Student: The target is gamma-glutamylcyclotransferase from Caldilineaceae, and we follow a small helical binder redesigned against it, one mutant after another.
Target sequence: MTDEGAVPLFVYGTLMAGEPAHPMFAAAVERSAPARLPGALLHDLGAYPAAVPGEGDVYGEIHWLAEPAFDAILARLDAYEGEEYRRVIRPIWPDGAAPVDAWVYLADPVAMAVYPIIADGRWPGVRRARSA
Starting binder sequence: MKKERRKKVEEAKLELRRIFREAIKFLFAKFGDSPEFDKKLKEITEFRRYLFERVNKLLQDDKVDVDERIKEIFKELYEFLERIFEELEEQ

Co-folded model of the target and the binder:
Amino acid sequence: MTDEGAVPLFVYGTLMAGEPAHPMFAAAVERSAPARLPGALLHDLGAYPAAVPGEGDVYGEIHWLAEPAFDAILARLDAYEGEEYRRVIRPIWPDGAAPVDAWVYLADPVAMAVYPIIADGRWPGVRRARSA
Amino acid sequence: MKKERRKKVEEAKLELRRIFREAIKFLFAKFGDSPEFDKKLKEITEFRRYLFERVNKLLQDDKVDVDERIKEIFKELYEFLERIFEELEEQ
């Protein structure tokens, strides 16, 4: 069955619901679910995380966006994340559902190697980054 | 030494990324979903590219004081942000 909306977006850091950057695309969200990105490791950069390819799981949210806003939203998020991330399509496992191809922002594993891995693959939120 | 220079440059880049991400979030809080936000976002991303090009060149230029150059880069950053957000008070 073809999704009538745009390719969904998987987020795992400051773009998650309740996190400070979520408002930049929240109004365009039609549906959301908790989800898992397998084959990835999550690094702690202090104020925000970065996921890279690797042997692990990263947990976050998958969001389906309204089609008219989709391209403008992706341009905003690309600008927010910066050139240190690449936006790529990966299979994402929404909780209790079949996998879905979704956009994901991934960073370079070589560049991230100096930063600690978040062992459980879950970003604890902005307040924890500030207390570090 | 080249290791110390690289460490200083990488720390500066991490801090620049953090500040630009905060600025973009704050800009959205002020303009919301609007053409003005998108216009200001473009200004910010062009300036970010300019600053990152200058920081990256520090890895290649042995003749400059890295600490002083990084201070200058952050001074330009704060002047740019002050201008951008001063304009918001007129909206």
What kind of enzyme is it, and what does the site look like?

Tutor: Enzymes of this family break down gamma-glutamyl compounds, releasing 5-oxoproline. The site mixes helix and loop. Tyr48, Tyr80 and Tyr115 offer aromatic surface, Leu45, Pro23 and Met24 are greasy, and Glu81, Glu83 and Glu84 bring negative charge, with the positive Arg76 nearby. The binder lays two helices joined by a short loop across it. Nobody has measured binding here: the structures and the effects alike are a prediction model's output. Each mutant is compared with the incumbent, the best design so far.

Student: The first mutant has three changes. Phenylalanine in place of Leu14 alters a residue packed on target Leu45 and Tyr115. Methionine in place of Arg17 removes a hydrogen bond to Tyr48 and a salt bridge with Glu84. Serine in place of Asp33 removes a salt bridge with Arg76. How does it do?

Tutor: It comes out behind in the prediction, so the starting design stays the incumbent. Phe14 sits on Leu45 and Tyr48, Met17 on Gly82 and Tyr85, and Ser33 keeps only a hydrogen bond to Arg76. Two charge pairs are gone, which may be the cost, though the changes can't be separated.

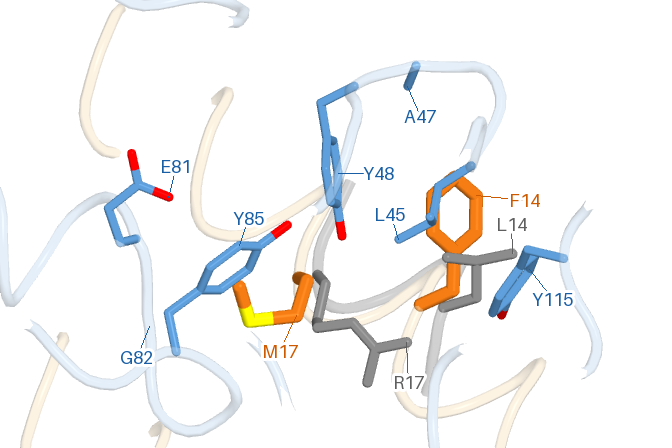
Binder changes Arg17 to methionine and Leu14 to phenylalanine, old side chains gray, new ones orange, with target residues including Tyr48, Tyr85 and Tyr115 in blue. Here and below, any dashes link polar atoms that lie close in one sampled model; the text goes by what most predictions agree on, which may be fewer bonds.

Student: Now serine replaces Leu14, asparagine replaces Arg17, lysine replaces Arg21 and valine replaces Phe28. Arg21 hydrogen-bonds to target Thr14 and Tyr80, lies on Tyr48 and Tyr80, and pairs with Glu81. Phe28 covers Pro23 and Met24.

Tutor: This one is computed to be unfavorable, and the incumbent stands. Ser14 manages a hydrogen bond from its backbone to Tyr48, and Asn17 rests on Glu84. Lys21 keeps its salt bridge and packing but not the hydrogen bonds, while Val28 touches Met24 and Arg76. Smaller side chains at 14 and 28 probably bury less greasy surface.

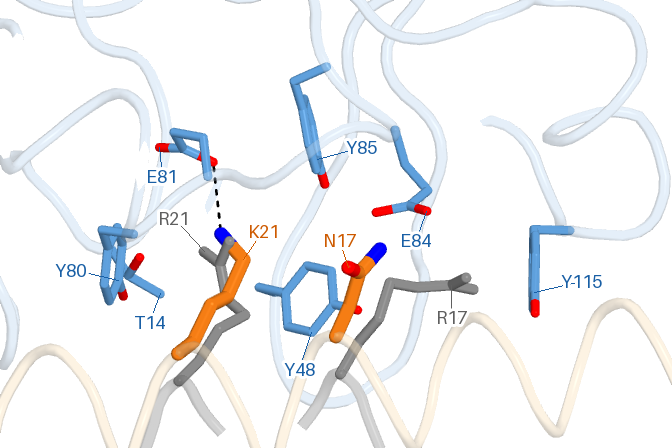
Binder changes Arg21 to lysine and Arg17 to asparagine, near target Tyr48, Tyr80, Glu81 and Glu84.

Student: What about phenylalanine in place of Leu14 again, with leucine in place of Ile24, which packs on target Tyr80, and glutamine in place of Arg48, whose side chain hydrogen-bonds to the backbone of Ala79?

Tutor: It falls far behind in the prediction; nothing is carried forward. Phe14 and Leu24 hold the same neighbors as the residues they replace, but Gln48 only grazes Ala79, Gly82 and Glu83. The weakened contact at 48 is a plausible contributor, not a proven one.

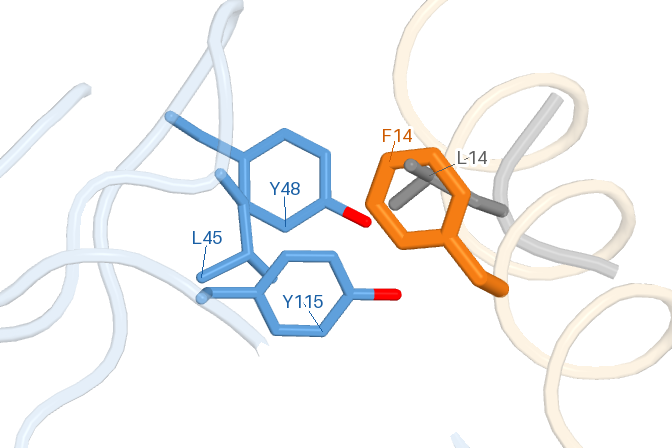
Binder change Leu14 to phenylalanine, beside target Leu45, Tyr48 and Tyr115.

Student: Suppose phenylalanine replaces Leu14 once more, and lysine replaces both Arg48 and Arg49. Arg49 forms a salt bridge with target Glu83.

Tutor: That mutant also comes out behind, and the incumbent remains. Phe14 packs on Leu45 and Tyr48. Lys48 loses the hydrogen bond to Ala79, and Lys49 merely brushes Glu83. Positive charge alone seems not to replace what the arginines do, though Phe14 may share the blame.

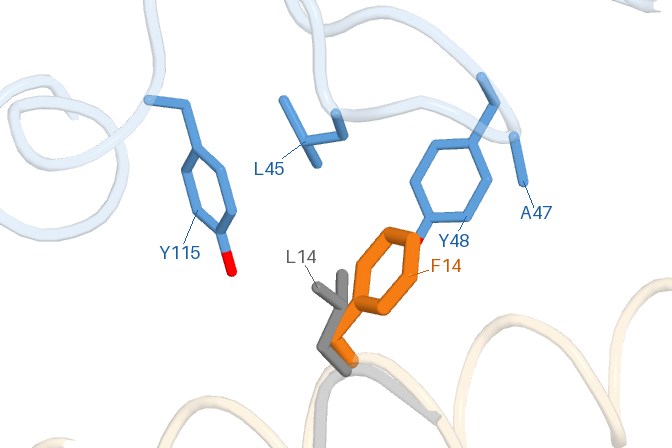
Binder change Leu14 to phenylalanine, with target Leu45, Ala47, Tyr48 and Tyr115.

Student: Here tyrosine replaces Arg5, which has no steady target contact, and glutamate replaces Arg49, reversing the charge that pairs with target Glu83.

Tutor: The prediction shows practically no difference, so the incumbent is kept. Tyr5 still makes no steady contact, and Glu49 now sits near Glu83, negative beside negative. That should be unhelpful, so the original salt bridge probably contributes little.

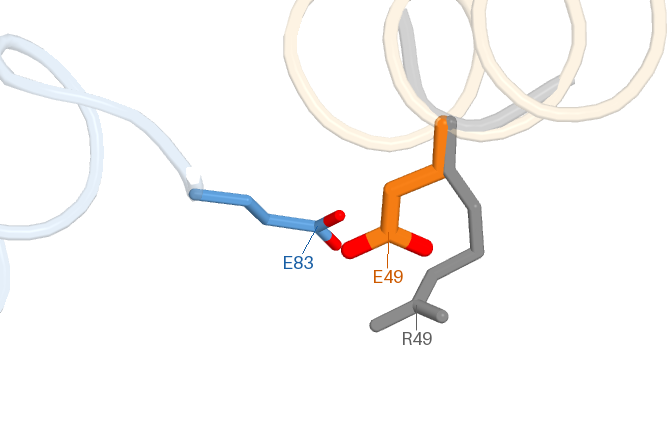
Binder change Arg49 to glutamate, facing target Glu83.

Student: Glutamate at 49 returns, with alanine in place of Glu10, asparagine in place of Arg17 and threonine in place of Phe28. Glu10 has no steady contact; the other three hold the contacts you described.

Tutor: This mutant comes out ahead and becomes the new incumbent, carrying all four changes. Ala10 and Asn17 make only light contact, with Tyr115 and Tyr48 respectively, and Thr28 keeps Met24. Asp33 loses its salt bridge with Arg76, while the backbone of Gly32 gains a hydrogen bond to it. The contacts don't explain the gain, and no single change can claim it.

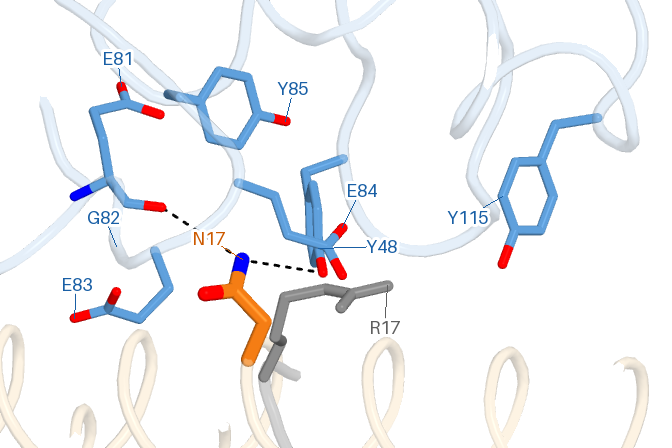
Binder change Arg17 to asparagine, near target Tyr48, Glu84, Tyr85 and Tyr115.

Student: From that incumbent, glutamate replaces Gly32, whose backbone bonds to target Arg76, and methionine replaces Arg48, which now also packs on Gly82 and Glu83.

Tutor: The pair is computed to be strongly unfavorable, and the incumbent stays. Glu32 does form a salt bridge with Arg76, but Asp38 loses its own. Met48 keeps only Gly82; it cannot make the hydrogen bond to Ala79, which may matter here.

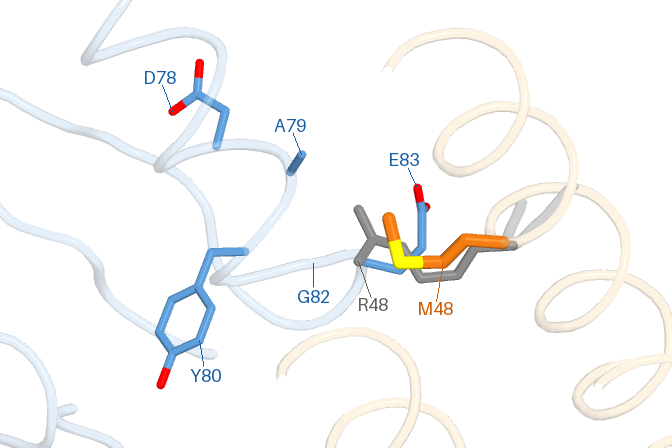
Binder change Arg48 to methionine, with target Ala79, Tyr80, Gly82 and Glu83.

Student: And glutamate in place of Leu14, glutamine in place of Arg48 and arginine in place of Phe52, which only skims target Glu84?

Tutor: Far behind, and the incumbent is unchanged. The model settles on no reliable placement, so no new contacts can be read. A charge at 14, facing Leu45 and Tyr115, is a likely problem, but the three changes are not separated.

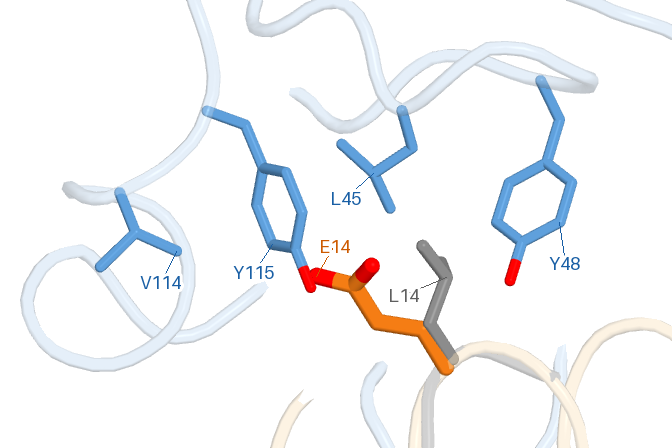
Binder change Leu14 to glutamate, laid onto the earlier design's pose, near target Leu45, Tyr48, Val114 and Tyr115.

Student: Next, leucine replaces Ile24, which packs on target Ala79 and Tyr80, and leucine replaces Phe37, which packs on Arg76. Glutamate replaces Arg48, and tyrosine replaces Phe52.

Tutor: The prediction puts this mutant far behind as well, so it is dropped. Its position on the target is too uncertain to describe contacts. Reversing the charge at 48, close to Glu83, plausibly hurts.

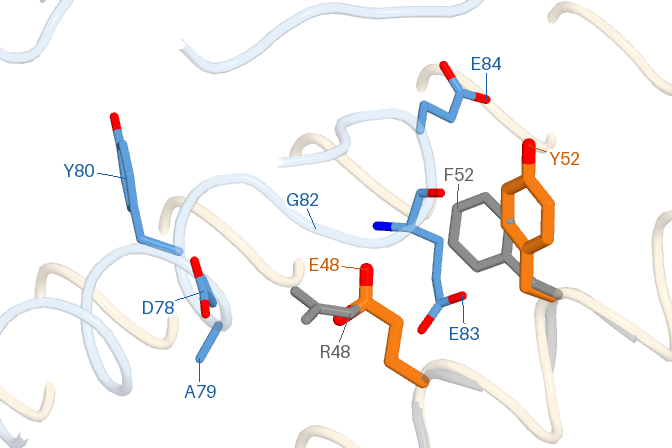
Binder changes Arg48 to glutamate and Phe52 to tyrosine, laid onto the earlier design's pose, near target Ala79, Gly82, Glu83 and Glu84.

Student: Try tyrosine in place of Lys13, which has no steady contact, aspartate in place of Leu14, leucine in place of Arg21 and tryptophan in place of Ile24.

Tutor: Those four together are computed to be very unfavorable, and the incumbent holds. Again the binder cannot be placed with confidence. Leu21 can offer neither a salt bridge to Glu81 nor hydrogen bonds, one probable reason among several.

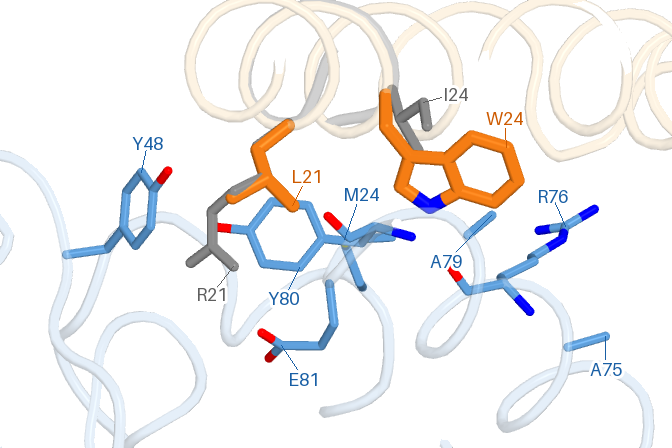
Binder changes Arg21 to leucine and Ile24 to tryptophan, laid onto the earlier design's pose, near target Tyr48, Ala79, Tyr80 and Glu81.

Student: Now tyrosine replaces Arg18, which packs on target Ala47; serine replaces Lys25, which lies on Pro20, Ala21 and Tyr80; and methionine replaces Glu49, the residue crowding Glu83.

Tutor: It scarcely moves in the prediction, so the incumbent is kept. Tyr18 adds Tyr48 to Ala47, Ser25 retains only Tyr80, and Met49 touches Glu83 lightly. Small gains and losses may cancel out.

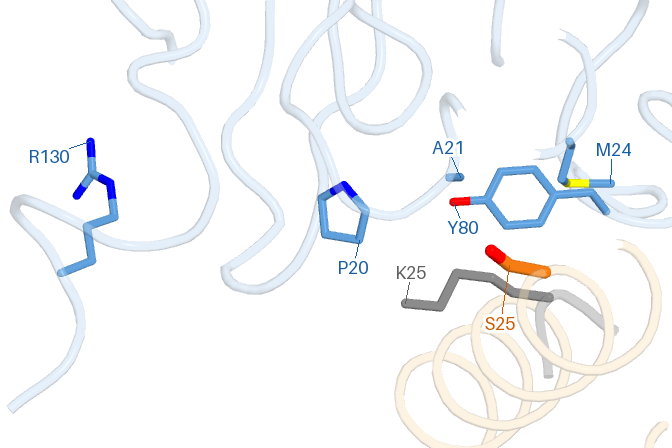
Binder change Lys25 to serine, near target Pro20, Ala21, Met24 and Tyr80.

Student: What happens with tryptophan in place of Arg21 and tyrosine in place of Thr28, which packs on target Met24?

Tutor: The mutant drops far behind, leaving the incumbent in place. No trustworthy pose emerges. Tryptophan is aromatic but uncharged, so the pairing with Glu81 cannot survive; the tyrosine might also contribute.

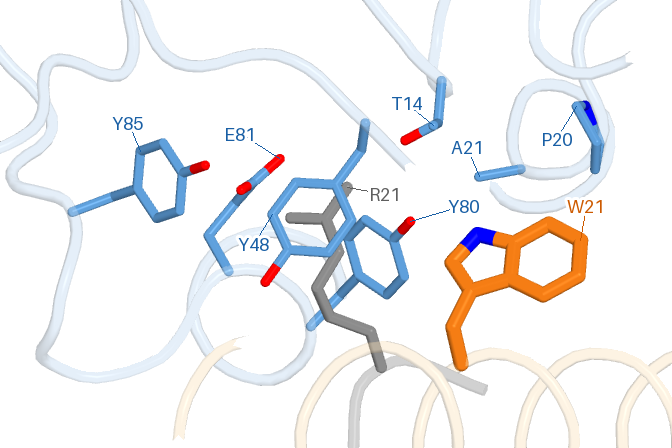
Binder change Arg21 to tryptophan, near target Thr14, Tyr48, Tyr80 and Glu81.

Student: Asparagine replaces Arg21 here, with lysine in place of both Arg48 and Phe52.

Tutor: It too is computed to be far less favorable than the incumbent, which stays, and its contacts can't be read reliably. Asparagine is polar but short and neutral, so it probably can't stand in for arginine beside Glu81.

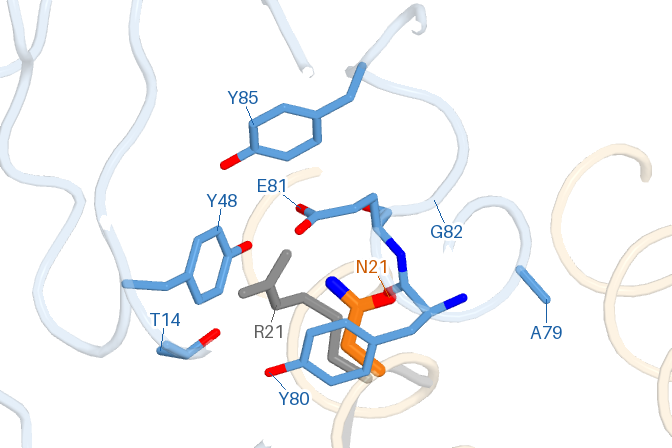
Binder change Arg21 to asparagine, laid onto the earlier design's pose, near target Thr14, Tyr48, Tyr80 and Glu81.

Student: Two changes now, at residues without steady target contact: glutamine in place of Lys7 and leucine in place of Ala29.

Tutor: Together they come out ahead, and this mutant is the new incumbent. Gln7 still touches nothing steadily, whereas Leu29 packs on Pro23 and Met24. Added greasy contact is the likelier source of the gain, though Gln7 was not tested apart.

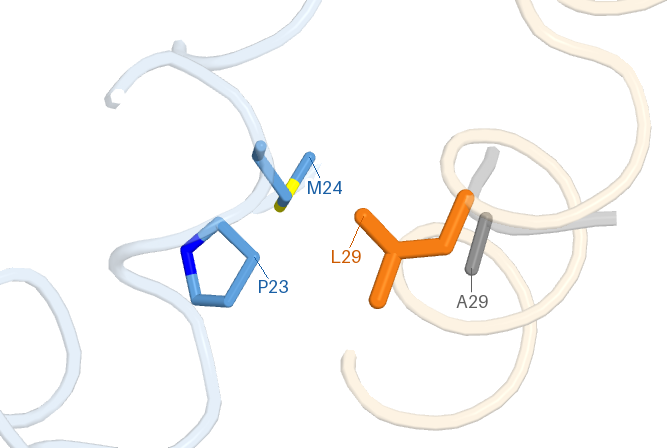
Binder change Ala29 to leucine, beside target Pro23 and Met24.

Student: On that background, valine replaces Leu14, lysine replaces Arg21, threonine replaces Lys30 and lysine replaces Glu46. Residues 30 and 46 have no steady contact.

Tutor: It is computed to be unfavorable; the incumbent stands. Val14 keeps Tyr115 but loses Leu45. Lys21 retains its salt bridge with Glu81 and its tyrosine packing, without the hydrogen bonds. Either loss could matter.

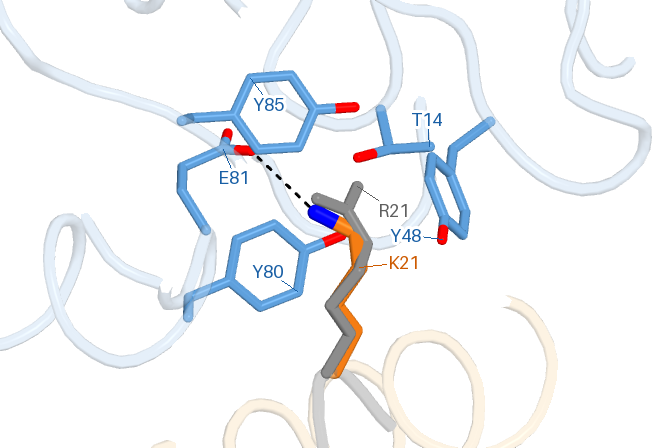
Binder change Arg21 to lysine, near target Thr14, Tyr48, Tyr80 and Glu81.

Student: Consider threonine in place of Leu14, valine in place of Lys25, which now packs on target Pro20, Ala21, Met24 and Tyr80, and asparagine in place of Phe52, which has no steady contact.

Tutor: This mutant comes out ahead and takes over as the incumbent. Thr14 keeps Leu45 and Tyr115, Val25 keeps all but Pro20, and Asn52 lightly touches Glu83. Arg48 adds a hydrogen bond to the backbone of Tyr80. An uncharged valine may suit the greasy patch, but the credit is shared.

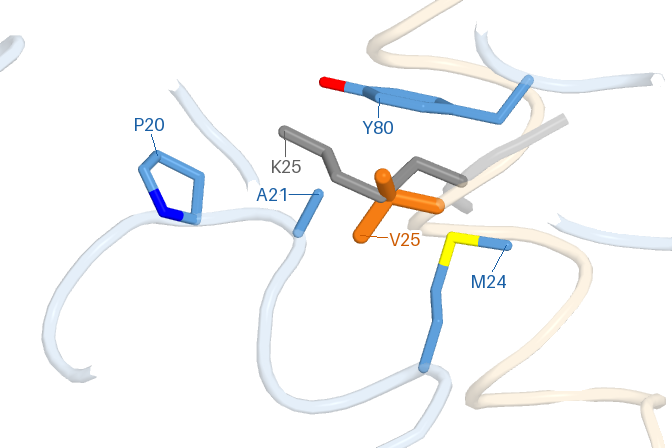
Binder change Lys25 to valine, near target Pro20, Ala21, Met24 and Tyr80.

Student: Then glutamine replaces Asn17, which packs on target Glu84; glycine replaces Leu41, which packs on Arg76 and Ala79; glutamine replaces Arg48; and leucine replaces Glu49.

Tutor: Far behind in the prediction, so the incumbent remains. The modelled pose is too unsure to yield contacts. Glycine has no side chain to cover Arg76 and Ala79, and it tends to loosen helices; losing Arg48 may add to the damage.

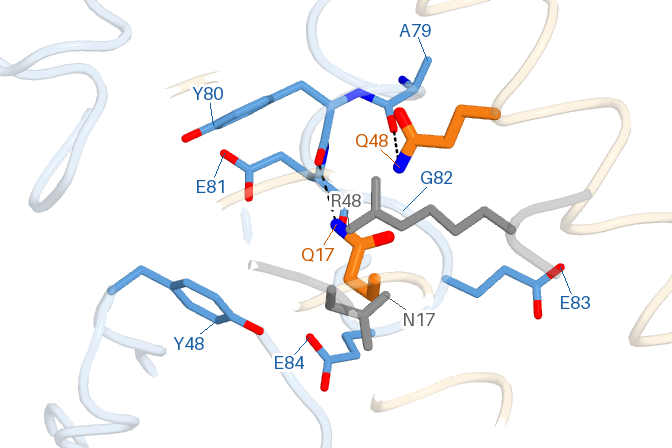
Binder changes Asn17 to glutamine and Arg48 to glutamine, near target Ala79, Tyr80, Glu83 and Glu84.

Student: How about tyrosine in place of Arg21, glutamine in place of Val25 and phenylalanine in place of Leu41?

Tutor: That is computed to be much less favorable, and the incumbent stays. Yet contacts are plentiful: Tyr21 packs on Tyr48 and Tyr80 and hydrogen-bonds to the backbone of Glu81, Gln25 bonds to Tyr80, and Phe41 reaches Met24, Arg76, Ala79 and Tyr80. The lost charge pairing with Glu81 may count, but the contacts don't account for so large a drop.

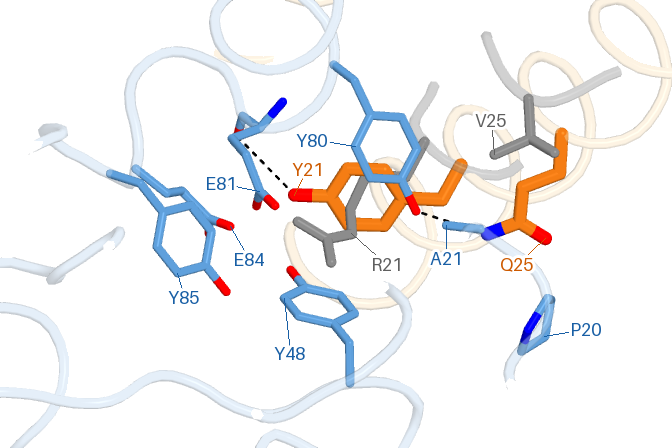
Binder changes Arg21 to tyrosine and Val25 to glutamine, near target Ala21, Tyr48, Tyr80 and Glu81.

Student: Finally, valine replaces Thr14, lysine replaces Arg21, tyrosine replaces Phe26 and leucine replaces Val55. Residues 26 and 55 have no steady contact.

Tutor: The prediction is essentially level, so the incumbent is retained. Val14 packs on Leu45, Tyr48 and Tyr115, and Lys21 keeps its salt bridge and packing but not its hydrogen bonds. Keeping the positive charge probably limits the harm.

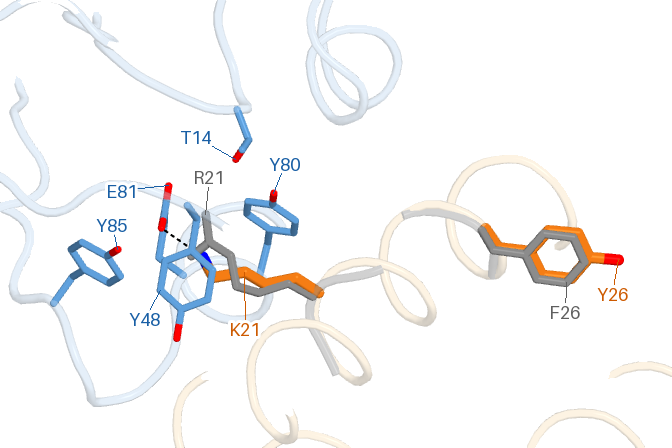
Binder changes Arg21 to lysine and Phe26 to tyrosine, near target Thr14, Tyr48, Tyr80 and Glu81.

Student: So which design is the overall best?

Tutor: The one that pairs Thr14, Val25 and Asn52 with the earlier Gln7, Ala10, Asn17, Thr28, Leu29 and Glu49. It is predicted to be far better than the start, with a confidently modelled interface.
Final binder sequence: MKKERRQKVAEAKTELNRIFREAIVFLTLKFGDSPEFDKKLKEITEFREYLNERVNKLLQDDKVDVDERIKEIFKELYEFLERIFEELEEQ

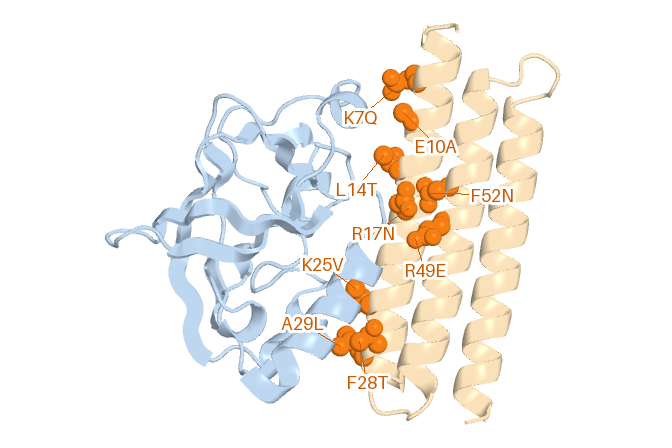
The whole final complex, target pale blue and binder pale orange, with side chains that differ from the start as orange spheres.

Student: What does this target want from a binder?

Tutor: The predictions favor a long, positively charged side chain at 21, beside Glu81 and between Tyr48 and Tyr80. Arginine is the safest choice, lysine is sometimes tolerated, and every neutral replacement falls far behind, always with other changes. They also favor keeping Arg48, which bonds to the backbone of Ala79 and Tyr80: every mutant that replaces it loses ground, though never on its own.

At 14, a modest side chain such as threonine suits Leu45 and Tyr115; mutants with phenylalanine or an acid there all trail. Near Pro23 and Met24, leucine at 29 and valine at 25 fit the greasy surface, and threonine suffices at 28. Keep Ile24, Phe37 and Leu41, whose replacements appear only in mutants that fall far behind, and keep Asp38 for Arg76. Positions 17 and 49 are more forgiving: the best design has asparagine and glutamate there, despite the lost salt bridges. Avoid judging by contact alone, since a well-packed mutant can still be predicted to do poorly.